# Designing a minibinder against a NUDIX hydrolase

The target is a NUDIX hydrolase from Actinomycetes.

Target sequence: MPVRPIVDVMVILERNGHILLAERKDTGYADGMLNLPSGKVDHDRENVTQAAAREVLEEVGVRVDAAALRHVHVMNYLNPEGEQRIGWFFAVTHWDGEPYNAEPHKCAGISWHRPEELPDNTVPYNALGIGHALKGEPFSVHGWKPEEGHPIPFRE

Starting binder: RKPTPGEIAEAEAISRPMTAKLIAHKARYKRLYGGGLLTPEEARLSRSMIRYLEVSLGERARRAAQ

This is the structural model for those sequences.
């Protein structure tokens, strides 16, 4: 049986040297922390760029042309709970509309941040991908156990 | 009604393997952060991971208390 990792899409909306983050509220996962507009790919109806555009519209209310999304990083992430994920990171500089909190029941608000100086309460999965994207690095692996094969992500 | 301390202890025992795993992850990242040789980016990412683990542990504790 093949392994079936979770496929995620994350979108970096870029404006004036800042990127958009949303604070999680009442979701039961990383509540109080900031993350990118993001979500799982719905494999029966969409590809990764379509999923990325959909999540942006649902979460922050702006329309992004899927063809305008730039792939900036892909990560094979093993989260602390032991779930394997494939994270697709896209960036975009143009969209229709002004971003707002379109999901107030599970988002406390949105805010603009310098990607070089992310708050400490940024979800690590997202913070890692943003950092790699800033460095122009196309691929990474993170979170794999260091029992001989995978060191702690930053150092040996 | 709020659960008794005994009910809390039973719920924690049932969820203990994942809780222990997350505690071990947190201890590992705290050692890295306390080692003092991280770049500013590495330190920030380590603090982000510690915060994530604290939030996850808090959620599991609240779930166990219900």
């Amino acid at each position: 049986m093949p392994v079936r990792p979770i496929v995620d899409v994350m979108v970096i909306l870029e404006r004036n040297g800042h990127i958009l983050l949303a604070e999680r509220k009442d979701t039961g996962y990383a509540d109080g922390m900031l993350n990118l507009p993001s979500g799982k790919v719905d494999h029966d109806r969409e590809n990764v760029t379509q999923a990325a555009a959909r999540e942006v519209l649902e979460e922050v209310g702006v329309r992004v042309d899927a063809a305008a999304l730039r792939h900036v990083h892909v990560m094979n992430y093993l989260n602390p709970e032991g779930e394997q994920r494939i994270g697709w990171f896209f960036a975009v500089t143009h969209w229709d509309g002004e971003p707002y909190n379109a999901e107030p029941h599970k988002c406390a608000g949105i805010s603009w941040h310098r990607p070089e100086e992310l708050p400490d309460n940024t979800v690590p999965y997202n913070a890692l991908g943003i950092g790699h994207a800033l460095k122009g690095e196309p691929f990474s692996v993170h979170g794999w156990k260091p029992e001989e094969g995978h060191p702690i992500p930053f150092r040996e | 009604r709020k659960p008794t301390p005994g009910e809390i202890a039973e719920a924690e025992a049932i969820s203990r393997p994942m809780t222990a795993k997350l505690i071990a992850h947190k201890a590992r990242y705290k050692r890295l952060y306390g080692g003092g040789l991280l770049t500013p980016e590495e330190a920030r990412l380590s603090r982000s991971m510690i915060r994530y683990l604290e939030v996850s542990l808090g959620e599991r504790a609240r779930r166990a208390a219900q």

Every structure and effect on binding described here comes from computation, and none from experiment.

## Trial 1

Problem: What do Ser15Asp, Ala24Tyr, His25Gln and Arg28Glu do in the binder's first helix?

Solution: Predicted binding is about the same, so the starting design remains the parent, on which further substitutions are made. Gln25 keeps histidine's contact with target Pro80 and adds a hydrogen bond to its backbone, while Glu28 removes a positive charge near target Lys145. Positions 15 and 24 make no lasting contact.

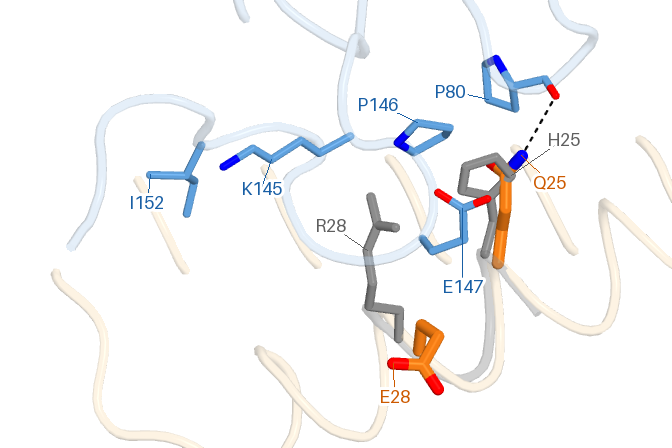
His25Gln and Arg28Glu with target Pro80 and Lys145, showing old side chains in gray, new ones in orange and target residues in blue. Throughout, dashed lines are the polar contacts of just the one model drawn; the text follows the consensus of the predictions, so the two can differ.

## Trial 2

Problem: How does His25Lys fare alone?

Solution: It is computed to be neutral. Lysine rests against target Pro80 as histidine does, suggesting that this contact needs no ring.

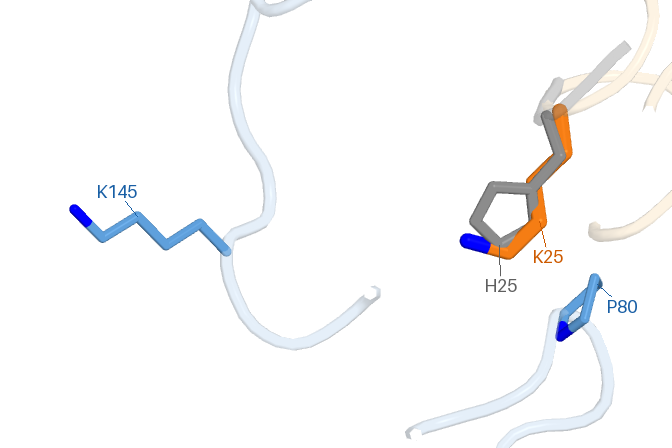
His25Lys with target Pro80 and Lys145.

## Trial 3

Problem: What follows from Arg51Gln and Tyr52Arg in the second helix?

Solution: The pair is computed to be highly unfavorable, and the binder cannot be placed reliably. In the parent, Arg51 touches target Met33, while Tyr52 nestles among target Tyr29, Ala30, Met33, Pro80 and Pro124 and hydrogen-bonds to Glu81. Arginine may suit this largely nonpolar pocket poorly, though either substitution could contribute.

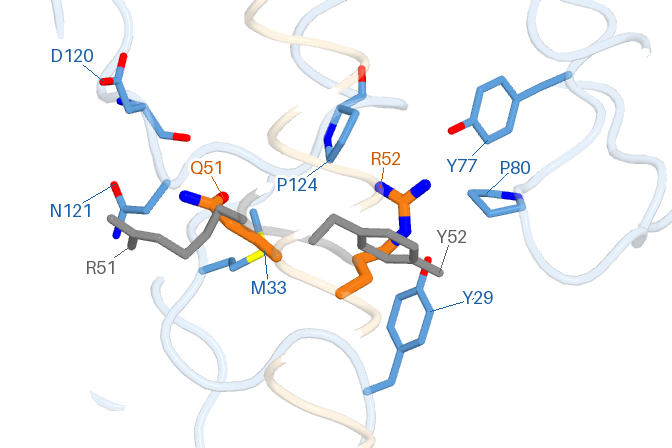
Arg51Gln and Tyr52Arg laid onto the parent's pose, with target Met33, Pro80 and Pro124.

## Trial 4

Problem: Does Leu37Ala, in the loop between the helices, matter?

Solution: Predicted binding hardly changes. The loop's backbone hydrogen bond to target Arg155 disappears, as does binder Leu45's contact with target Phe154. New hydrogen bonds from the first helix to target Pro80 and His150 may compensate.

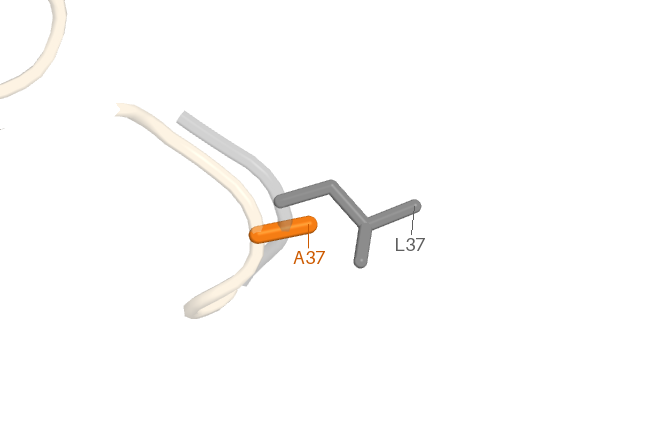
Leu37Ala, with no target residue near enough to draw.

## Trial 5

Problem: What happens with Tyr52Trp and Glu59Asp, both in the second helix?

Solution: The design is predicted to bind more tightly and becomes the parent. Trp52 retains target Met33, Pro80, Glu81 and Pro124 as neighbors but loses tyrosine's hydrogen bond, and the shorter Asp59 only grazes target Gly28. Contacts also shift elsewhere: binder Lys21 replaces Leu22 and His25 against target Pro80, and binder Ile14 and Arg60 reach target Glu81. This trial alone cannot separate the two substitutions.

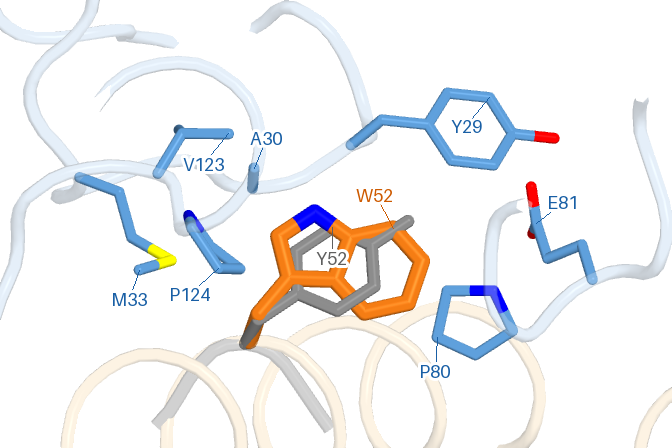
Tyr52Trp with target Met33, Pro80, Glu81 and Pro124.

## Trial 6

Problem: How do Leu45Tyr and Trp52Asp affect the second helix's fit?

Solution: They are predicted to destabilize the complex severely, leaving no dependable binding arrangement. The parent's Leu45 lies against target Ala127 and Leu128, where tyrosine may be too bulky. A small, charged aspartate also seems a poor replacement for tryptophan's broad ring.

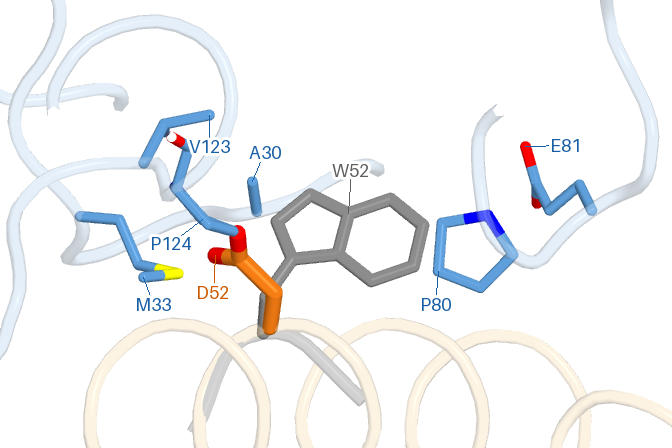
Trp52Asp laid onto the parent's pose, with target Met33, Pro80 and Pro124.

## Trial 7

Problem: What does Lys21Gln do in the first helix?

Solution: The variant is expected to be a much weaker binder. Lys21 lies along target Pro80 and hydrogen-bonds to its backbone, whereas Gln21 merely brushes target Pro151. Binder Ile14 also leaves target Glu81. Lysine's longer reach probably helps secure this helix against the target loop.

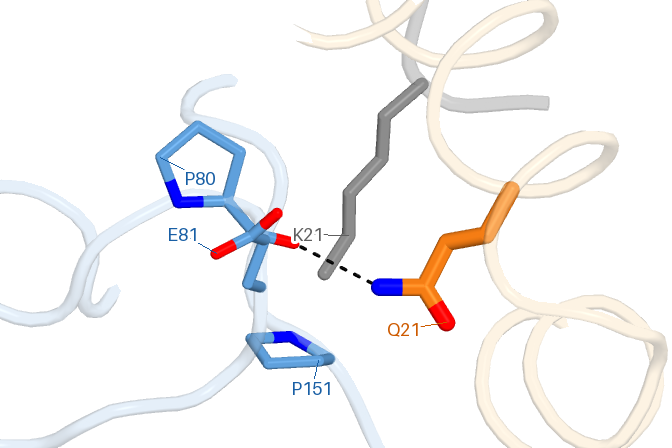
Lys21Gln with target Pro80, Glu81 and Pro151, the parent laid onto the new pose.

## Trial 8

Problem: What comes of combining Ser48Leu, Met49Tyr, Trp52Phe and Arg63Asn along the second helix?

Solution: This is a far poorer predicted binder, with no trustworthy placement. In the parent, Ser48 hydrogen-bonds to the backbone of target Thr122, Met49 and Trp52 share target Pro80 and Pro124, and Arg63 skims target Gly28. Enlarging positions 48 and 49 might crowd the interface, but no single substitution can be blamed.

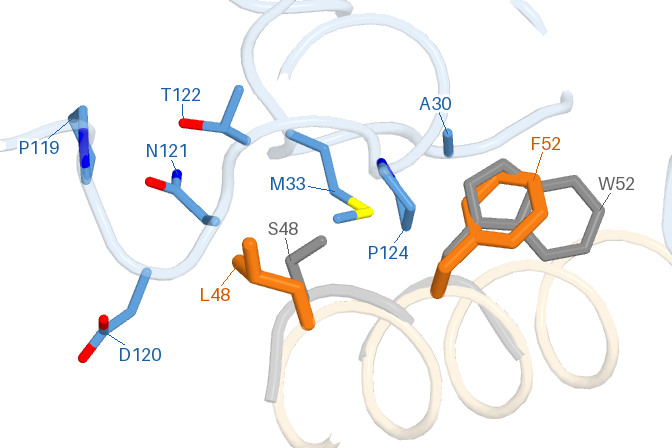
Trp52Phe and Ser48Leu with target Met33, Thr122 and Pro124.

## Trial 9

Problem: What is the effect of Asp59Glu, which restores the starting residue?

Solution: It is computed to be favorable and is carried forward. Where aspartate makes only glancing contact, glutamate settles against target Gly28 and Tyr29 and hydrogen-bonds to the backbone of Ala30 and Asp31. The reach of an extra methylene apparently outweighs repulsion from Asp31. The new parent differs from the start only by Tyr52Trp, so that substitution is itself a predicted gain.

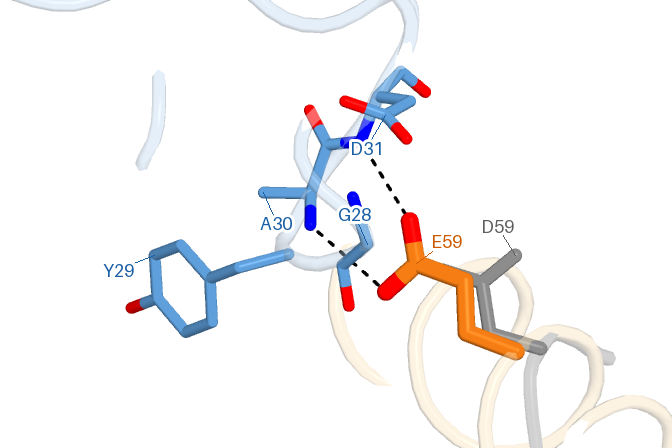
Asp59Glu with target Gly28, Tyr29, Ala30 and Asp31.

## Trial 10

Problem: How does Trp52Tyr fare alongside the first-helix substitutions Ala11Ser, Pro17Asp and Gly35Ala?

Solution: The combination is predicted to stabilize the complex, and all four enter the parent. Tyr52 trades tryptophan's hydrogen bond to target Tyr29 for one to target Glu81, which loses its salt bridge with binder Arg60. The other three make no steady target contact, although replacing proline and glycine may favor the helix. The gain therefore cannot be assigned to tyrosine.

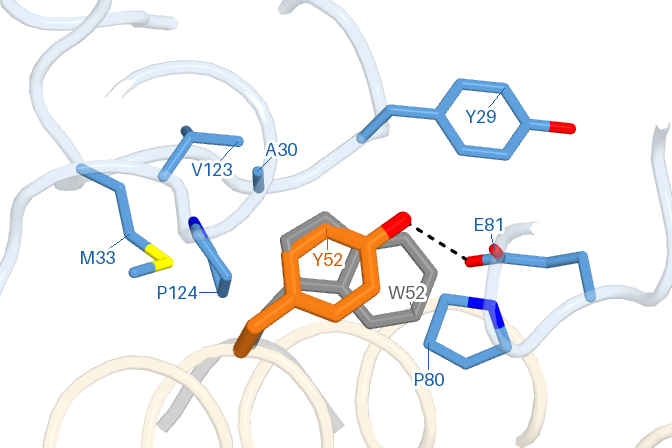
Trp52Tyr with target Tyr29, Met33, Pro80 and Glu81.

## Trial 11

Problem: What do Tyr52Asn and Glu59Ser do together?

Solution: The design is predicted to bind far more weakly, and its position on the target becomes uncertain. Asparagine probably cannot fill tyrosine's pocket, and serine is likely too short for glutamate's hydrogen bonds to the backbone of target Tyr29, Ala30 and Asp31.

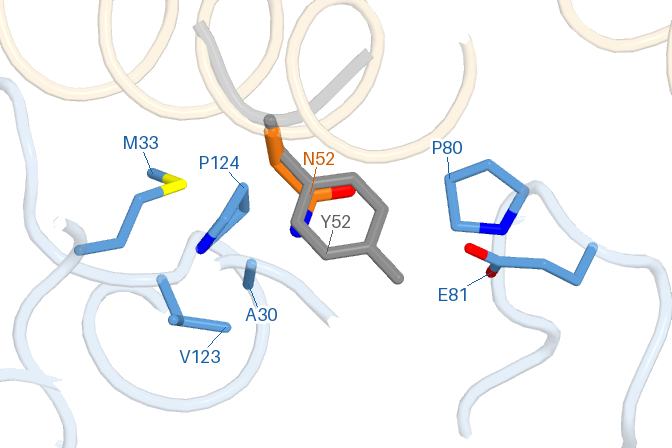
Tyr52Asn laid onto the parent's pose, with target Met33, Pro80 and Glu81.

## Trial 12

Problem: What about Leu32Ile and Arg47Lys, one in each helix?

Solution: The pair is computed to be unfavorable. Lys47 preserves arginine's salt bridge to target Asp120, and Ile32 gains contact with target Pro153. However, binder Ile14 leaves target Glu81, and target Pro80 loses its contact with binder Met18 and its hydrogen bond from Lys21. That rearrangement may explain the decline.

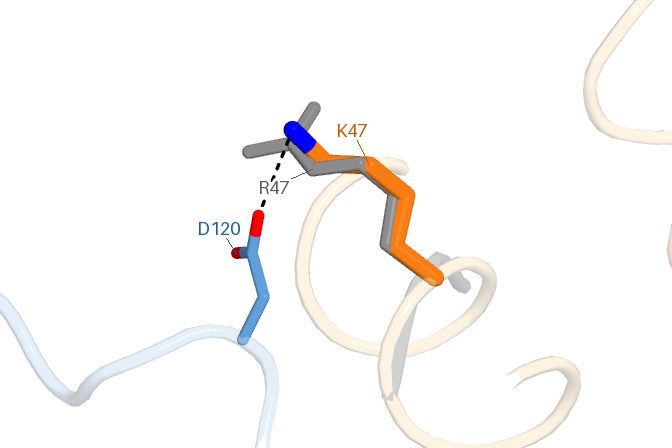
Arg47Lys with target Asp120.

## Trial 13

Problem: Does Arg28Thr in the first helix make a difference?

Solution: Expected binding stays level, and the parent is kept. Threonine maintains contact with target His150, adds a hydrogen bond to it and reaches target Phe154. These contacts do not explain why no gain follows.

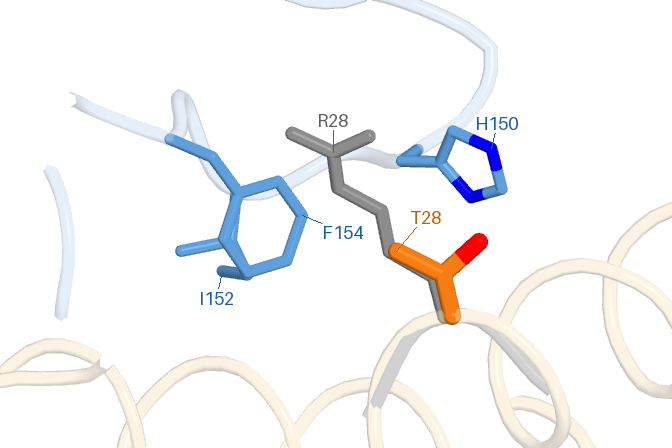
Arg28Thr with target His150, Ile152 and Phe154.

## Trial 14

Problem: What happens when Ser48Gly removes a side chain from the second helix?

Solution: The computed effect is negligible. Both residues only skim target Met33, Asp120, Thr122 and Pro124, so serine's hydroxyl seems to contribute little in this parent.

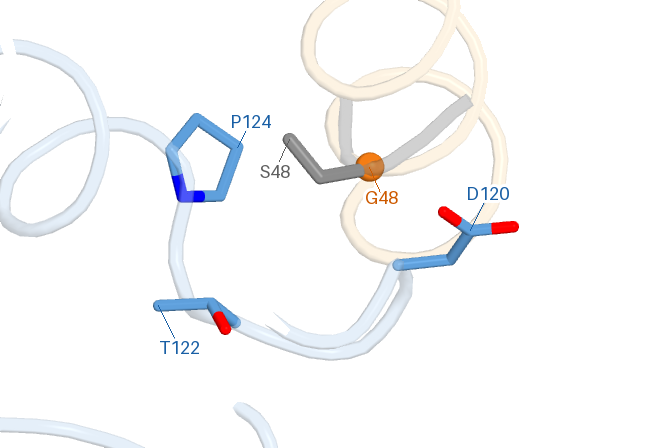
Ser48Gly with target Asp120, Thr122 and Pro124.

## Trial 15

Problem: How do Tyr52Ala and Ser56Thr, a helical turn apart, perform?

Solution: They give a much poorer predicted binder. Ala52 still touches target Met33 and Pro124 but gives up Ala30, Pro80 and Glu81, and binder Met49 also parts from target Pro80. Position 56 makes only light contact either way, so the missing ring is the likelier cause, though it is not tested alone.

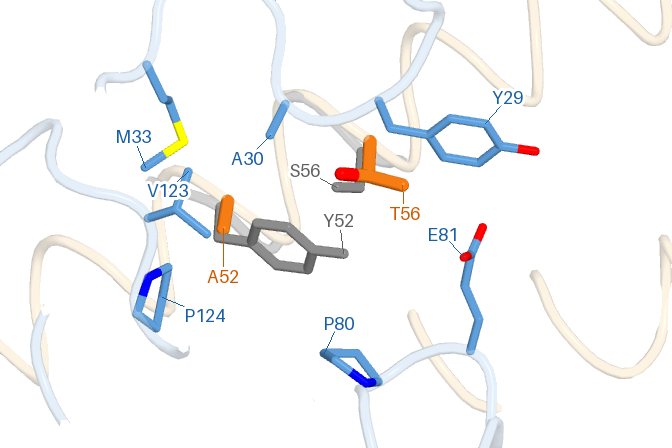
Tyr52Ala and Ser56Thr with target Ala30, Met33, Pro80 and Glu81.

## Trial 16

Problem: What does Leu45Met do in the second helix?

Solution: The variant is predicted to bind about as tightly as the parent. Methionine keeps contact with target Ala127 and Leu128 and exchanges Phe154 for Pro124, suggesting that this patch accepts either medium-sized hydrophobic side chain.

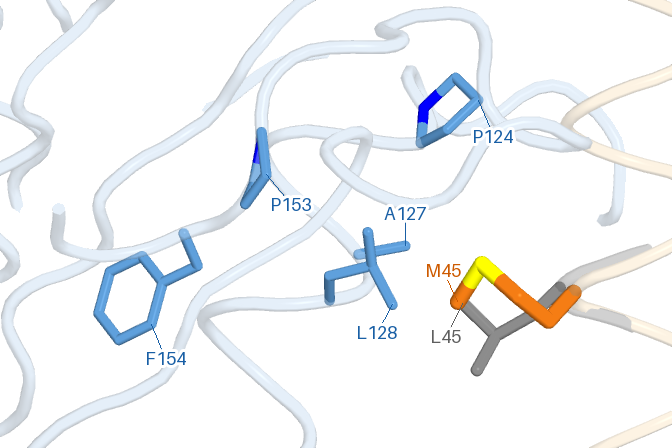
Leu45Met with target Pro124, Ala127, Leu128 and Phe154.

## Trial 17

Problem: What follows from Asp17Ala and His25Ile in the first helix?

Solution: Together they are computed to be neutral. Position 17 stays clear of the target, and Ile25 loses only histidine's faint contact with target Pro151. Binder Ser48 gains hydrogen bonds to the backbone of target Asp120 and Thr122, without evident benefit.

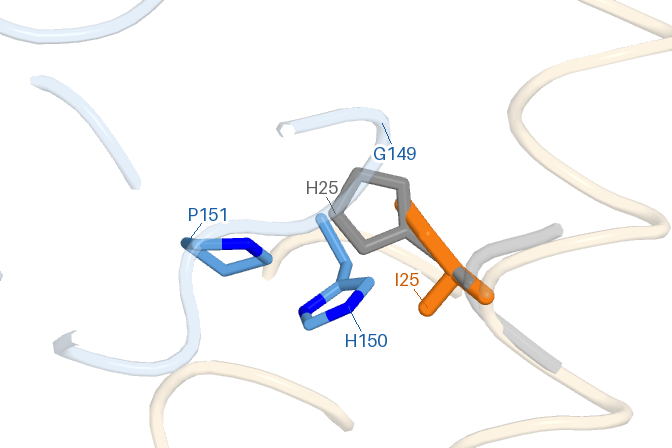
His25Ile with target Gly149, His150 and Pro151.

## Trial 18

Problem: How do Arg28Ile, Leu32Phe, Arg47Asn and Met49Val, spread over both helices, fare?

Solution: The design is expected to be a weaker binder. Ile28 stays against target His150 and Phe32 reaches target Phe154, but the uncharged Asn47 loses the salt bridge to target Asp120. Target Pro80 loses both its contact with binder position 49 and its hydrogen bond from Lys21. These losses plausibly outweigh the additions.

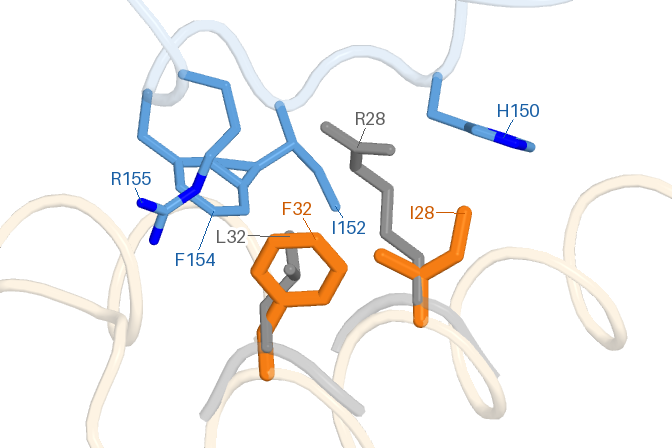
Arg28Ile and Leu32Phe with target His150 and Phe154.

## Trial 19

Problem: What happens when Leu45Met is paired with Leu53Phe in the same helix?

Solution: The pair is predicted to destabilize the complex. Leu45Met alone is neutral, which points to Leu53Phe, at least in this combination. Phe53 touches target Pro80 as leucine does, but its bulk may disturb its neighbors: binder Lys21 loses its hydrogen bond to that proline, and binder Tyr52 no longer presses against target Glu81.

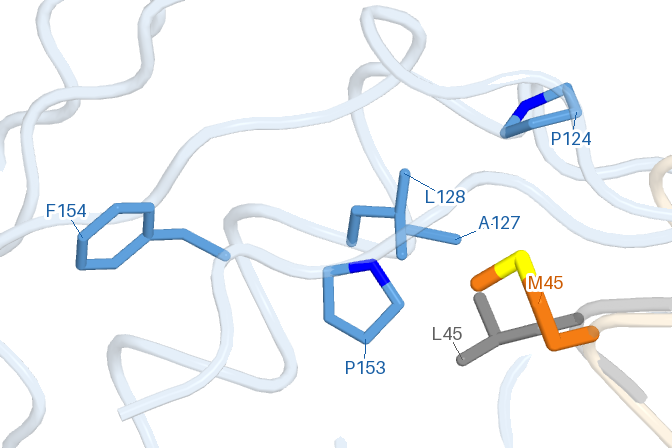
Leu45Met with target Ala127, Leu128 and Phe154.

## The final design and what the target wants

The best design comes from trial 10 and is predicted to bind far more tightly than the start. It carries Ala11Ser, Pro17Asp and Gly35Ala, with Tyr52 and Glu59 back as they began. None of the three net substitutions steadily touches the target, so their benefit is presumably indirect, perhaps through the shape or seating of the first helix.

Final binder: RKPTPGEIAESEAISRDMTAKLIAHKARYKRLYGAGLLTPEEARLSRSMIRYLEVSLGERARRAAQ

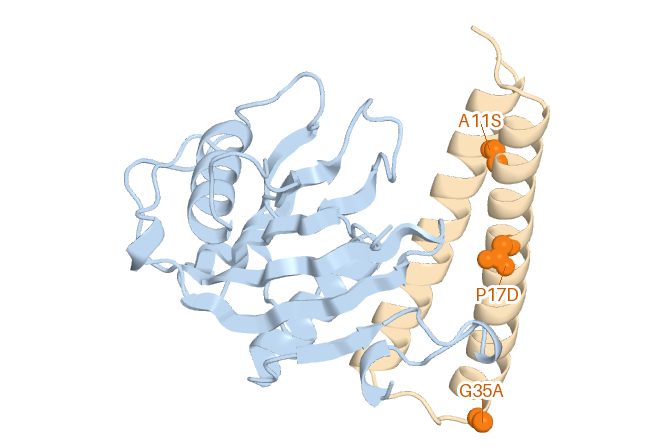
The final complex, with the target in pale blue, the binder in pale orange and side chains that differ from the start as orange spheres.

The predictions favor a large aromatic residue, tyrosine or tryptophan, at binder position 52, among target Met33, Pro80, Glu81 and Pro124. They favor medium-sized hydrophobic residues around it: leucine or methionine at 45, methionine at 49 and leucine at 53.

Long polar side chains complete the modelled interface. Single substitutions support binder Lys21, which reaches the backbone of target Pro80, and binder Glu59, which reaches the backbone around target Ala30. Binder Arg47 pairs with target Asp120, though its contribution is never isolated. Binder positions 25, 28 and 37 tolerate change, and 48 accepts serine or glycine.

The predictions argue against shortening Lys21 or Glu59. On the evidence of combined substitutions, they also disfavor small or charged residues at 52 and added bulk at 48, 49 or 53. Extra contacts with target His150, Pro153 or Phe154 bring no computed gain in these trials, so preserving those around target Pro80 appears to matter more.